# A nanobody against a bacterial plasmid stabilization protein

A tyrosine stands out on this face of the target, a bacterial plasmid stabilization protein. It sits on a helix, among aliphatic and charged side chains. The structures and binding effects described here came from prediction, and none was measured.

Target sequence: MPKRIRIAAEAEEELRSAIAWYNERRPKLGDELYAEAVDALDRLRETPVGAVPAHGSTAVPAPGSTAKDPVWRVFLKRFPYSVVYMVKGEEIQVIAFAHFKRRPGYWRK

Starting nanobody (VHH): QVQLQESGGGLVQPGGSLRLSCAASGSDYFFDKMGWYRQAPGKQRELVAAINIFRFTDYADSVKGRFTISRDNAKNTVYLQMNSLKPEDTAVYYCTASVLSLKREYWGQGTQVTVSS

In silico complex, binder last:
């Protein structure tokens, strides 16, 4: 079964704000960010949990990850953001769309 | 093998309300946009409302303030709350869902909404 995706309200707002910020800088640039974010979420559903990461878009442990409560992240290709998520059963819980300059682990507090 | 299953249509009096639901199944795709179109007899199919994964919404001018679209991303389900219904809202309502990465759009079979008699 494909994993379901749940996006925390804070993560939704982070991406919404980022999209608006890029659209202010150049028309439709935020739309490109949106498309990359959607592609990343789609790939998260297809990536087997616990498998050795394949080339390309690779999930790695995020700051604040523990063996008991693993937290993962994948990086966007063209934008300085990562998608930070947890896996709970058949559900992927996106907890942040984190800009590279944000304090590592801020999503835990 | 994507299947869109619509429910909630029917007959209602002017000024009444209906809530349409549409669940997407049969795929592991992430639907970035979901929405509703309608087609009345003798008219072209028109957008009613759309909502993306971040809950940005788009509404036809004729339904703004009366209809509310929402979605549950975990269930791949979109809802249309239709209030203050008018005879001109009578139409077949079609659920849609899209996968941006595949450039594909899926359509339900439609559900009849009839306002008044």
């Amino acid at each position: 079964m494909p994993k379901r995706i749940r996006i925390a309200a804070e993560a939704e707002e982070e991406l919404r704000s980022a999209i608006a910020w890029y659209n202010e800088r150049r028309p439709k640039l935020g739309d490109e960010l949106y498309a990359e974010a959607v592609d990343a979420l789609d790939r998260l559903r297809e990536t087997p949990v616990g498998a050795v990461p394949a080339h390309g878009s690779t999930a790695v442990p995020a700051p604040g990850s523990t063996a008991k409560d693993p937290v993962w992240r994948v990086f966007l290709k063209r934008f300085p953001y990562s998608v930070v998520y947890m896996v709970k059963g058949e559900e992927i819980q996106v907890i942040a769309f984190a800009h590279f300059k944000r304090r590592p682990g801020y999503w835990r507090k | 093998q994507v299947q869109l299953q619509e429910s909630g249509g029917g007959l209602v009096q002017p000024g009444g309300s209906l809530r349409l639901s549409c669940a997407a199944s049969g795929s592991d795709y992430f639907f970035d946009k979901m929405g509703w179109y309608r087609q009345a007899p003798g008219k072209q199919r028109e957008l009613v409302a759309a909502i993306n994964i971040f809950r940005f919404t788009d509404y036809a001018d004729s339904v703004k303030g009366r209809f509310t679209i929402s979605r549950d991303n975990a269930k791949n389900t979109v809802y249309l709350q239709m209030n203050s219904l008018k005879p001109e809202d009578t139409a077949v309502y079609y659920c849609t869902a899209s996968v941006l990465s595949l450039k594909r759009e899926y359509w339900g079979q439609g559900t009849q909404v009839t306002v008044s008699s």

Residues are numbered sequentially along each chain, without an antibody numbering scheme. Each step changed the incumbent, the best binder up to that point. The starting design had no reliable modelled pose.

## The CDR1 and CDR2 loops

Step 1, F56→Y in CDR2, was predicted to leave the nanobody less able to bind. The change added a hydroxyl to the ring, but neither version docked convincingly, so contacts could not explain the decline. The starting design stayed.

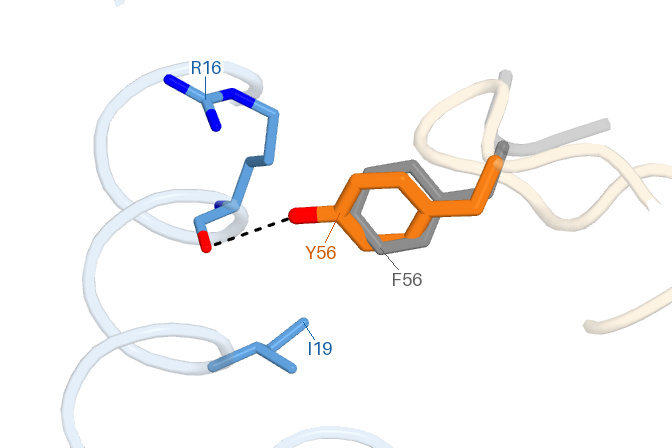
F56→Y near target R16 and I19, with the old side chain in gray, the new one in orange and target residues in blue. Dashes in these pictures mark polar contacts in a single prediction; the text follows the consensus of the predictions, so the two can differ.

With D28→N and F30→L installed in CDR1, step 2 was expected to give a far superior binder. A credible pose appeared, in which N28 lay against target P2 and its backbone hydrogen-bonded to target R45. L30 rested on target L41, D42 and R45. The flexible leucine may have fitted that helix more easily than phenylalanine, though neither change was tested alone. This design became the incumbent.

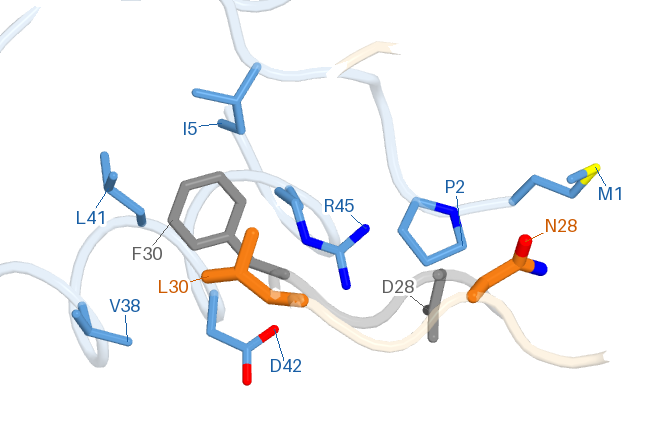
F30→L and D28→N near target P2, L41, D42 and R45.

Step 3, I53→F with R55→S in CDR2, was likely a large setback. I53 had only grazed target I7 and Y34, whereas F53 packed against target I5, I7 and L41 and made a backbone hydrogen bond to Y34. However, R55 had formed a salt bridge with target E12, and the short serine hardly reached E12 or R16. That loss may have outweighed the added packing, and the pair was dropped.

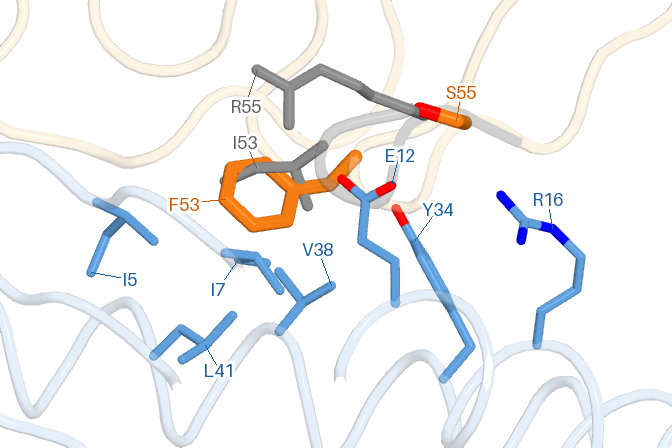
I53→F and R55→S near target I5, I7, E12, Y34 and L41.

## CDR2 and the target surface from E12 to Y34

Step 4 brought N52→V to CDR2. It sharply hurt predicted binding and was discarded. Both side chains leaned on target Y34, but the binder's F54 lost its contact with target F97. Valine has no polar group, so the asparagine's amide may have helped to hold the loop in shape.

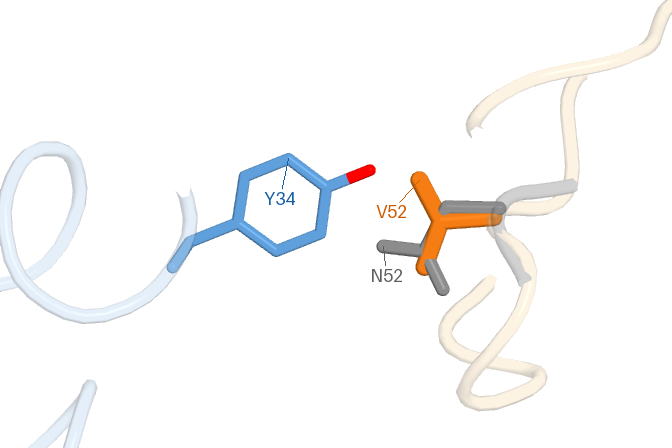
N52→V beside target Y34.

Predicted affinity after step 5, which combined Y29→V in CDR1 with R55→L and F56→H in CDR2, was greatly reduced. Position 29 merely brushed target R45 either way. L55 still touched target E12 but could not pair with its charge. F56 had covered target L15, R16 and I19, while the more polar histidine kept only R16. Either CDR2 loss could have been responsible, and the incumbent stood.

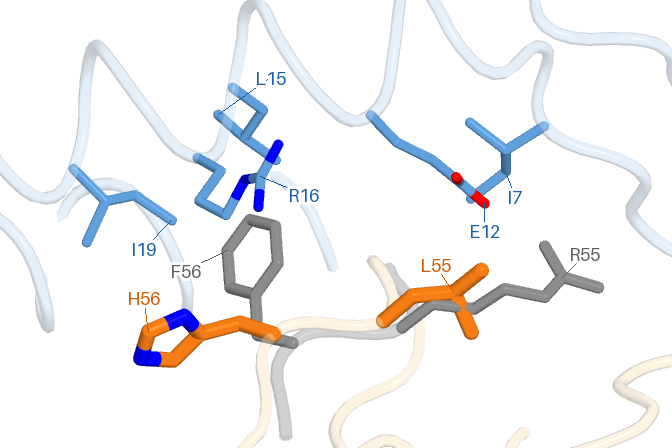
F56→H and R55→L near target E12, L15, R16 and I19.

The step 6 variant, with N28→F in CDR1 and F54→R and F56→M in CDR2, was predicted to be far less able to bind. It had no dependable pose and was set aside. In the incumbent, F54 nestled among target I7, L15, Y34, A37, V38, L41 and F97. A charge in that hydrophobic hollow was a plausible cause, although the contacts of N28 and F56 were also at stake.

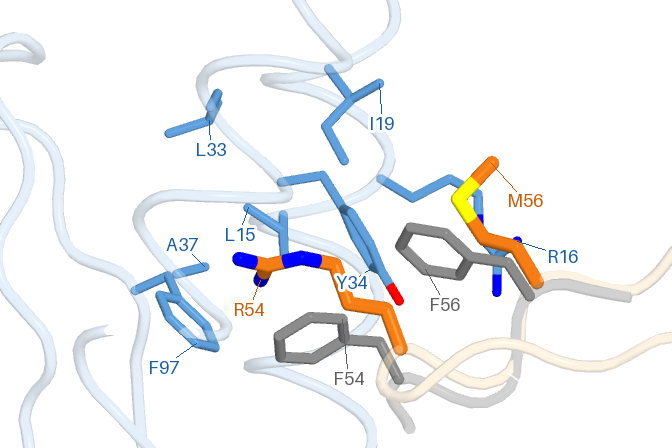
F54→R and F56→M, laid onto the earlier design's pose, near target L15, R16, I19, Y34 and A37.

With L30→Q in CDR1 and R55→Y and F56→W in CDR2, step 7 was expected to yield a far inferior binder. Its placement was uncertain, and it was not kept. The changes put a polar amide where leucine had met target L41, removed the charge facing target E12 and enlarged the ring over target L15. Their separate costs could not be resolved.

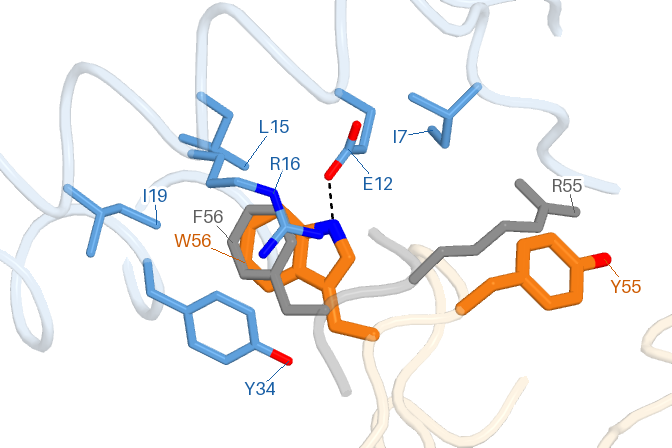
F56→W and R55→Y near target E12, L15, R16 and I19.

Step 8, I53→V with F56→W in CDR2, was likely a setback. V53 made only glancing contact with target I7, Y34 and V38, much like the isoleucine. W56 kept target R16 and I19 but lost L15, suggesting that the larger ring sat less well than phenylalanine. Neither change was retained.

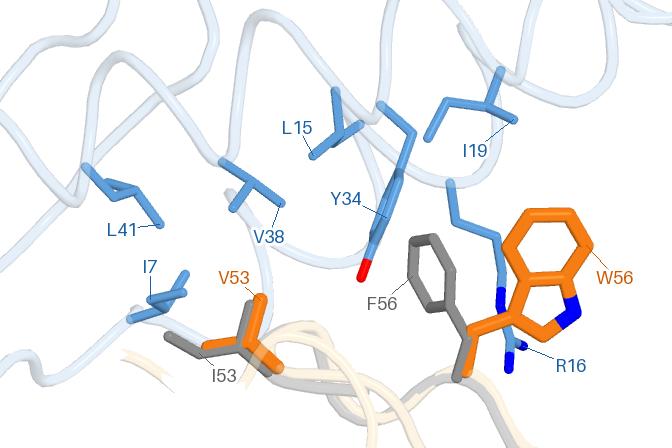
F56→W and I53→V near target I7, L15, R16, I19, Y34 and V38.

Step 9 introduced N52→T in CDR2. It helped modelled binding and became part of the incumbent. Threonine lay against target Y34 just as asparagine had, so the contacts did not account for the gain. Threonine has nearly the shape of the valine from step 4 but carries a hydroxyl, which suggested that a small, polar side chain suited this position.

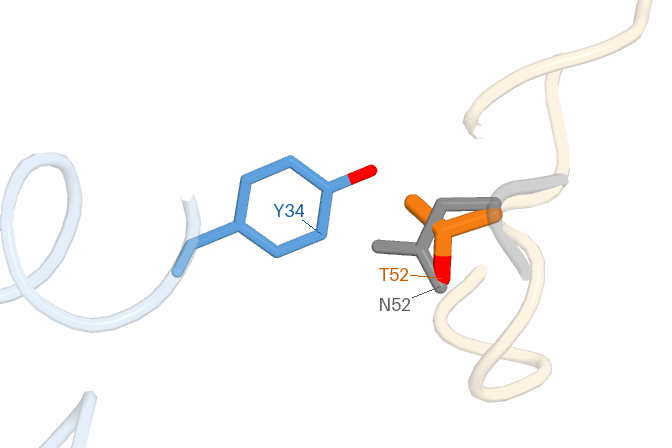
N52→T beside target Y34.

Computed affinity after step 10, R55→F in CDR2, was reduced. The salt bridge to target E12 disappeared, and the new ring scarcely touched the glutamate. The binder's F56 picked up contact with E12, apparently without making up the difference. Because this change came alone, it was the clearest sign that E12 favored a polar partner. R55 stayed.

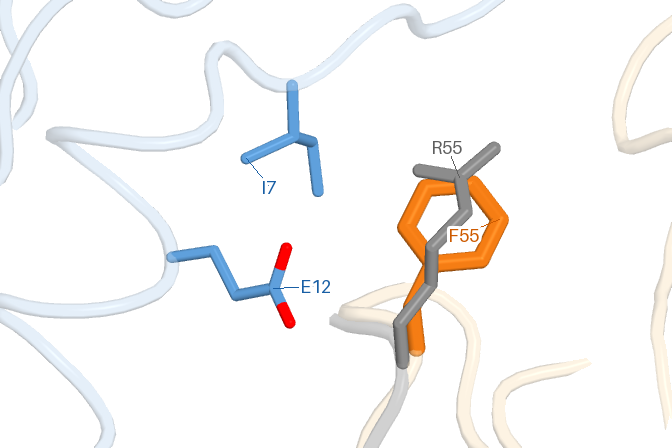
R55→F near target I7 and E12.

## CDR1, CDR3 and the target helix from D39 to R45

The step 11 variant, with N28→D and L30→W in CDR1 and S101→K in CDR3, was predicted to be better able to bind. D28 restored the starting residue and kept the backbone hydrogen bond to target R45, but lost target P2. W30 retained leucine's contacts with target L41, D42 and R45 and reached across to target K3, R4 and I5. It also hydrogen-bonded to the backbone of L41 and, through its own backbone, to D42.

K101 traded serine's hydrogen bond to target D42 for a salt bridge with target D39. Meanwhile the binder's Y29 settled against D42, and its framework residue N73 met target I5. Both the broad indole and the new charge pair could have contributed. All three changes were carried forward.

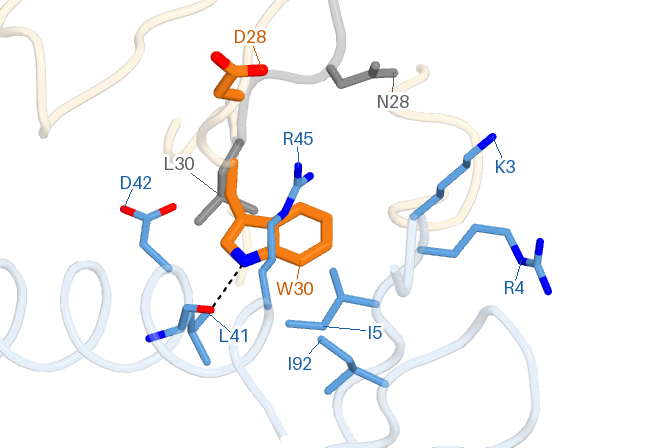
L30→W and N28→D near target K3, R4, I5, L41, D42 and R45.

With D28→E installed in CDR1, step 12 was expected to give a roughly equivalent binder. Both residues bonded to target R45 through their backbone, which probably made side-chain length unimportant. The incumbent kept D28.

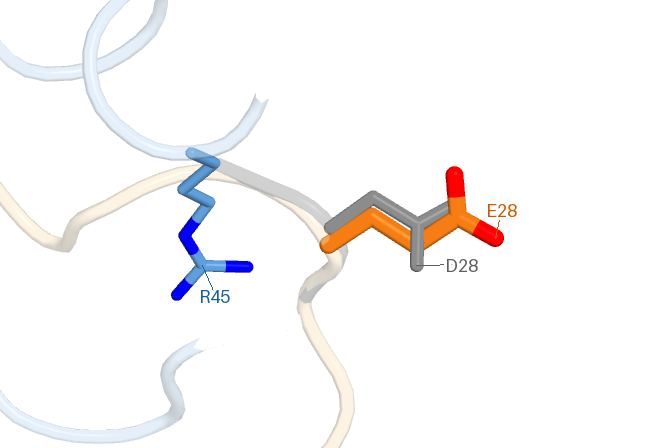
D28→E beside target R45.

## Across the three binding loops

Step 13, I53→M with R55→H in CDR2, was likely a wash. Methionine packed against target I5 and L41, as isoleucine by then did. Arginine had held target E12 by a salt bridge and hydrogen-bonded to the backbone of target I7. Histidine lost both but hydrogen-bonded to E12, which may have been an adequate substitute. The backbone bond to target R45 passed from the binder's D28 to Y29, and its D32 gained packing against target Y34. The incumbent remained.

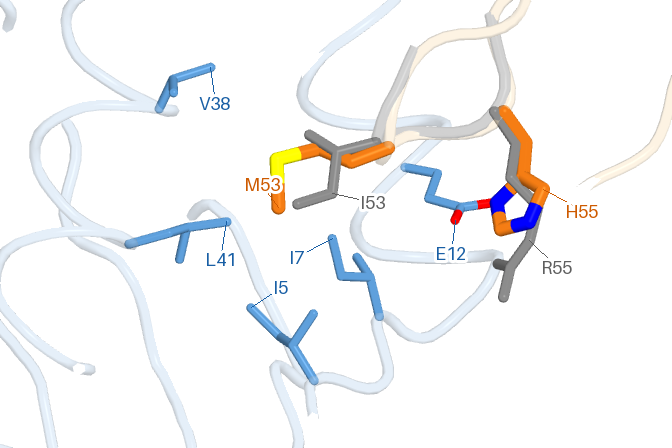
I53→M and R55→H near target I5, I7, E12 and L41.

Step 14 combined F54→Q and R55→K in CDR2 with K101→I in CDR3. The set badly hurt predicted binding and was rejected. No trustworthy pose remained. Glutamine was probably a poor filler for the hollow around target L15, Y34 and V38, and isoleucine could not pair with target D39. Lysine preserved the charge at position 55, but its own effect could not be judged.

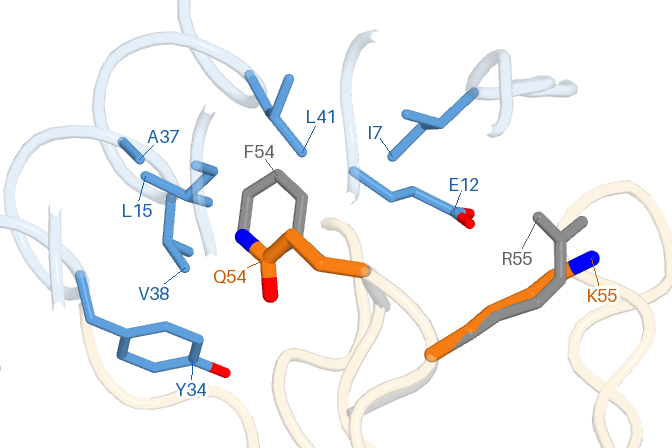
F54→Q and R55→K, laid onto the earlier design's pose, near target I7, E12, L15, Y34 and V38.

Predicted affinity after step 15, Y29→L in CDR1 with T52→L in CDR2, was greatly reduced. L29 lost tyrosine's contact with target D42 and found no stable replacement. The binder's W30 lost target K3, R4 and its bond to the L41 backbone, although K101 gained a salt bridge with D42. L52 still touched target Y34 but, like valine, lacked a polar group. Either change could have unsettled the interface, and both were dropped.

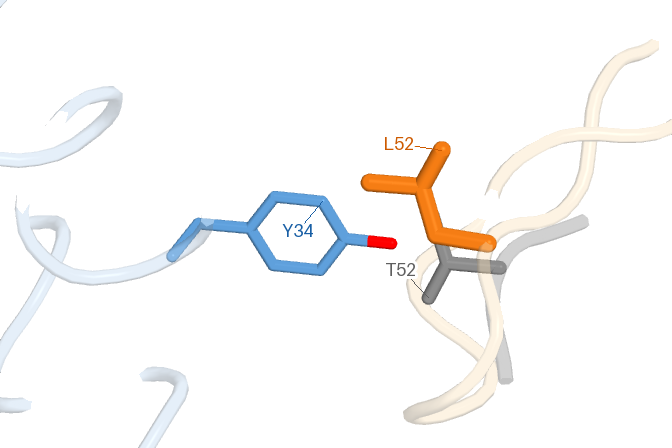
T52→L beside target Y34.

The step 16 variant, with Y29→N in CDR1, F56→K in CDR2 and L100→Y in CDR3, was predicted to be far less able to bind. It could not be placed reliably and went no further. Y29 had rested on target D42, F56 on target L15, R16 and I19, and L100 on target A35 and V38. Lysine may have been repelled by R16, and tyrosine may have crowded the leucine's spot, but neither idea was tested separately.

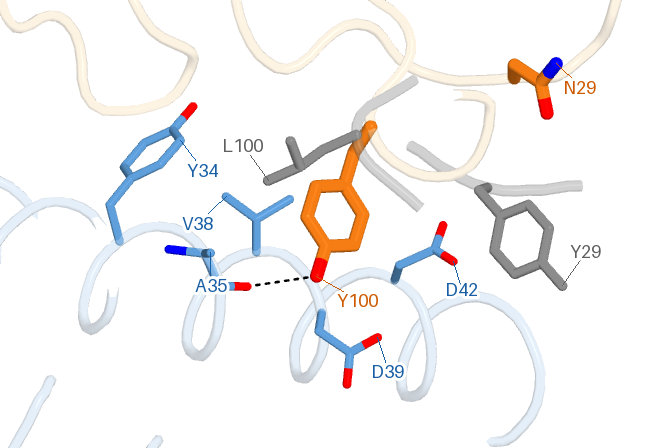
L100→Y and Y29→N near target A35, V38, D39 and D42.

With Y29→T in CDR1 and F56→I in CDR2, step 17 was expected to produce a far inferior binder. T29 exchanged packing on target D42 for a hydrogen bond to target R45. I56 left the target's L15, R16 and I19 patch for Y34. The binder's W30 gained target P2 and backbone bonds to K3 and R45, but lost its K3 packing and its bond to L41, while D28 let go of R45. The new bonds apparently did not compensate for removing both rings, and the incumbent stood.

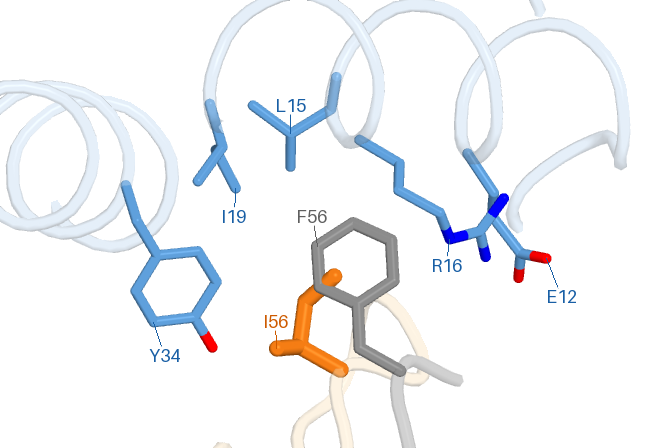
F56→I near target L15, R16, I19 and Y34.

Step 18, S27→Q and Y29→R in CDR1 with I53→Q in CDR2, was likely a large setback. Position 27 had no lasting target contact either way. R29 left target D42 and just grazed P2. Q53 gave up firm packing on target I5 and L41 for faint contacts nearby, as might be expected of an amide on a hydrophobic surface. The binder's D32 and F56 gained packing against target Y34, but D28 and W30 lost their hydrogen bonds to target R45, L41 and D42. These changes were not adopted.

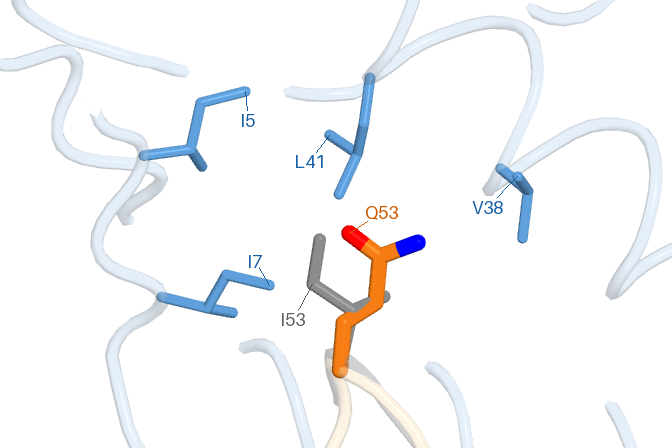
I53→Q near target I5, I7, V38 and L41.

## The whole interface

The best design came from step 11. It differed from the start by F30→W, N52→T and S101→K, had a well-defined modelled interface and was predicted to bind far better.

Final nanobody: QVQLQESGGGLVQPGGSLRLSCAASGSDYWFDKMGWYRQAPGKQRELVAAITIFRFTDYADSVKGRFTISRDNAKNTVYLQMNSLKPEDTAVYYCTASVLKLKREYWGQGTQVTVSS

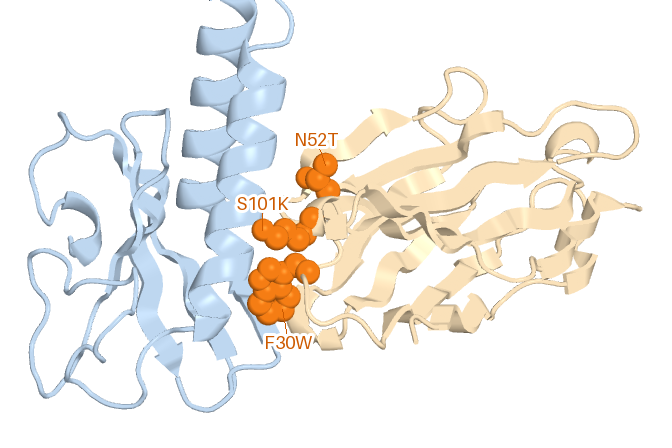
The whole final complex, with the target in pale blue, the binder in pale orange and the side chains that differ from the start as orange spheres.

The predictions favored an interface built on three aromatic binder residues. W30 spanned the target's N-terminal strand and the helix at L41, F54 filled the hollow beside target Y34, and F56 covered target L15, R16 and I19. Around them, the preferred designs had a small polar residue at binder position 52, ideally threonine, and isoleucine or methionine at 53. Binder Y29 rested on target D42, L100 lay on target A35 and V38, and D32 hydrogen-bonded to target Y34.

For the target's acids, the models favored arginine at binder position 55 facing E12, with histidine a possible alternative, and lysine at 101 facing D39. Position 28 accepted either acidic side chain. The predictions argued against purely hydrophobic residues at 52 or 55, polar residues at 54, and replacing Y29 or F56, though much of that evidence came from changes made in combination.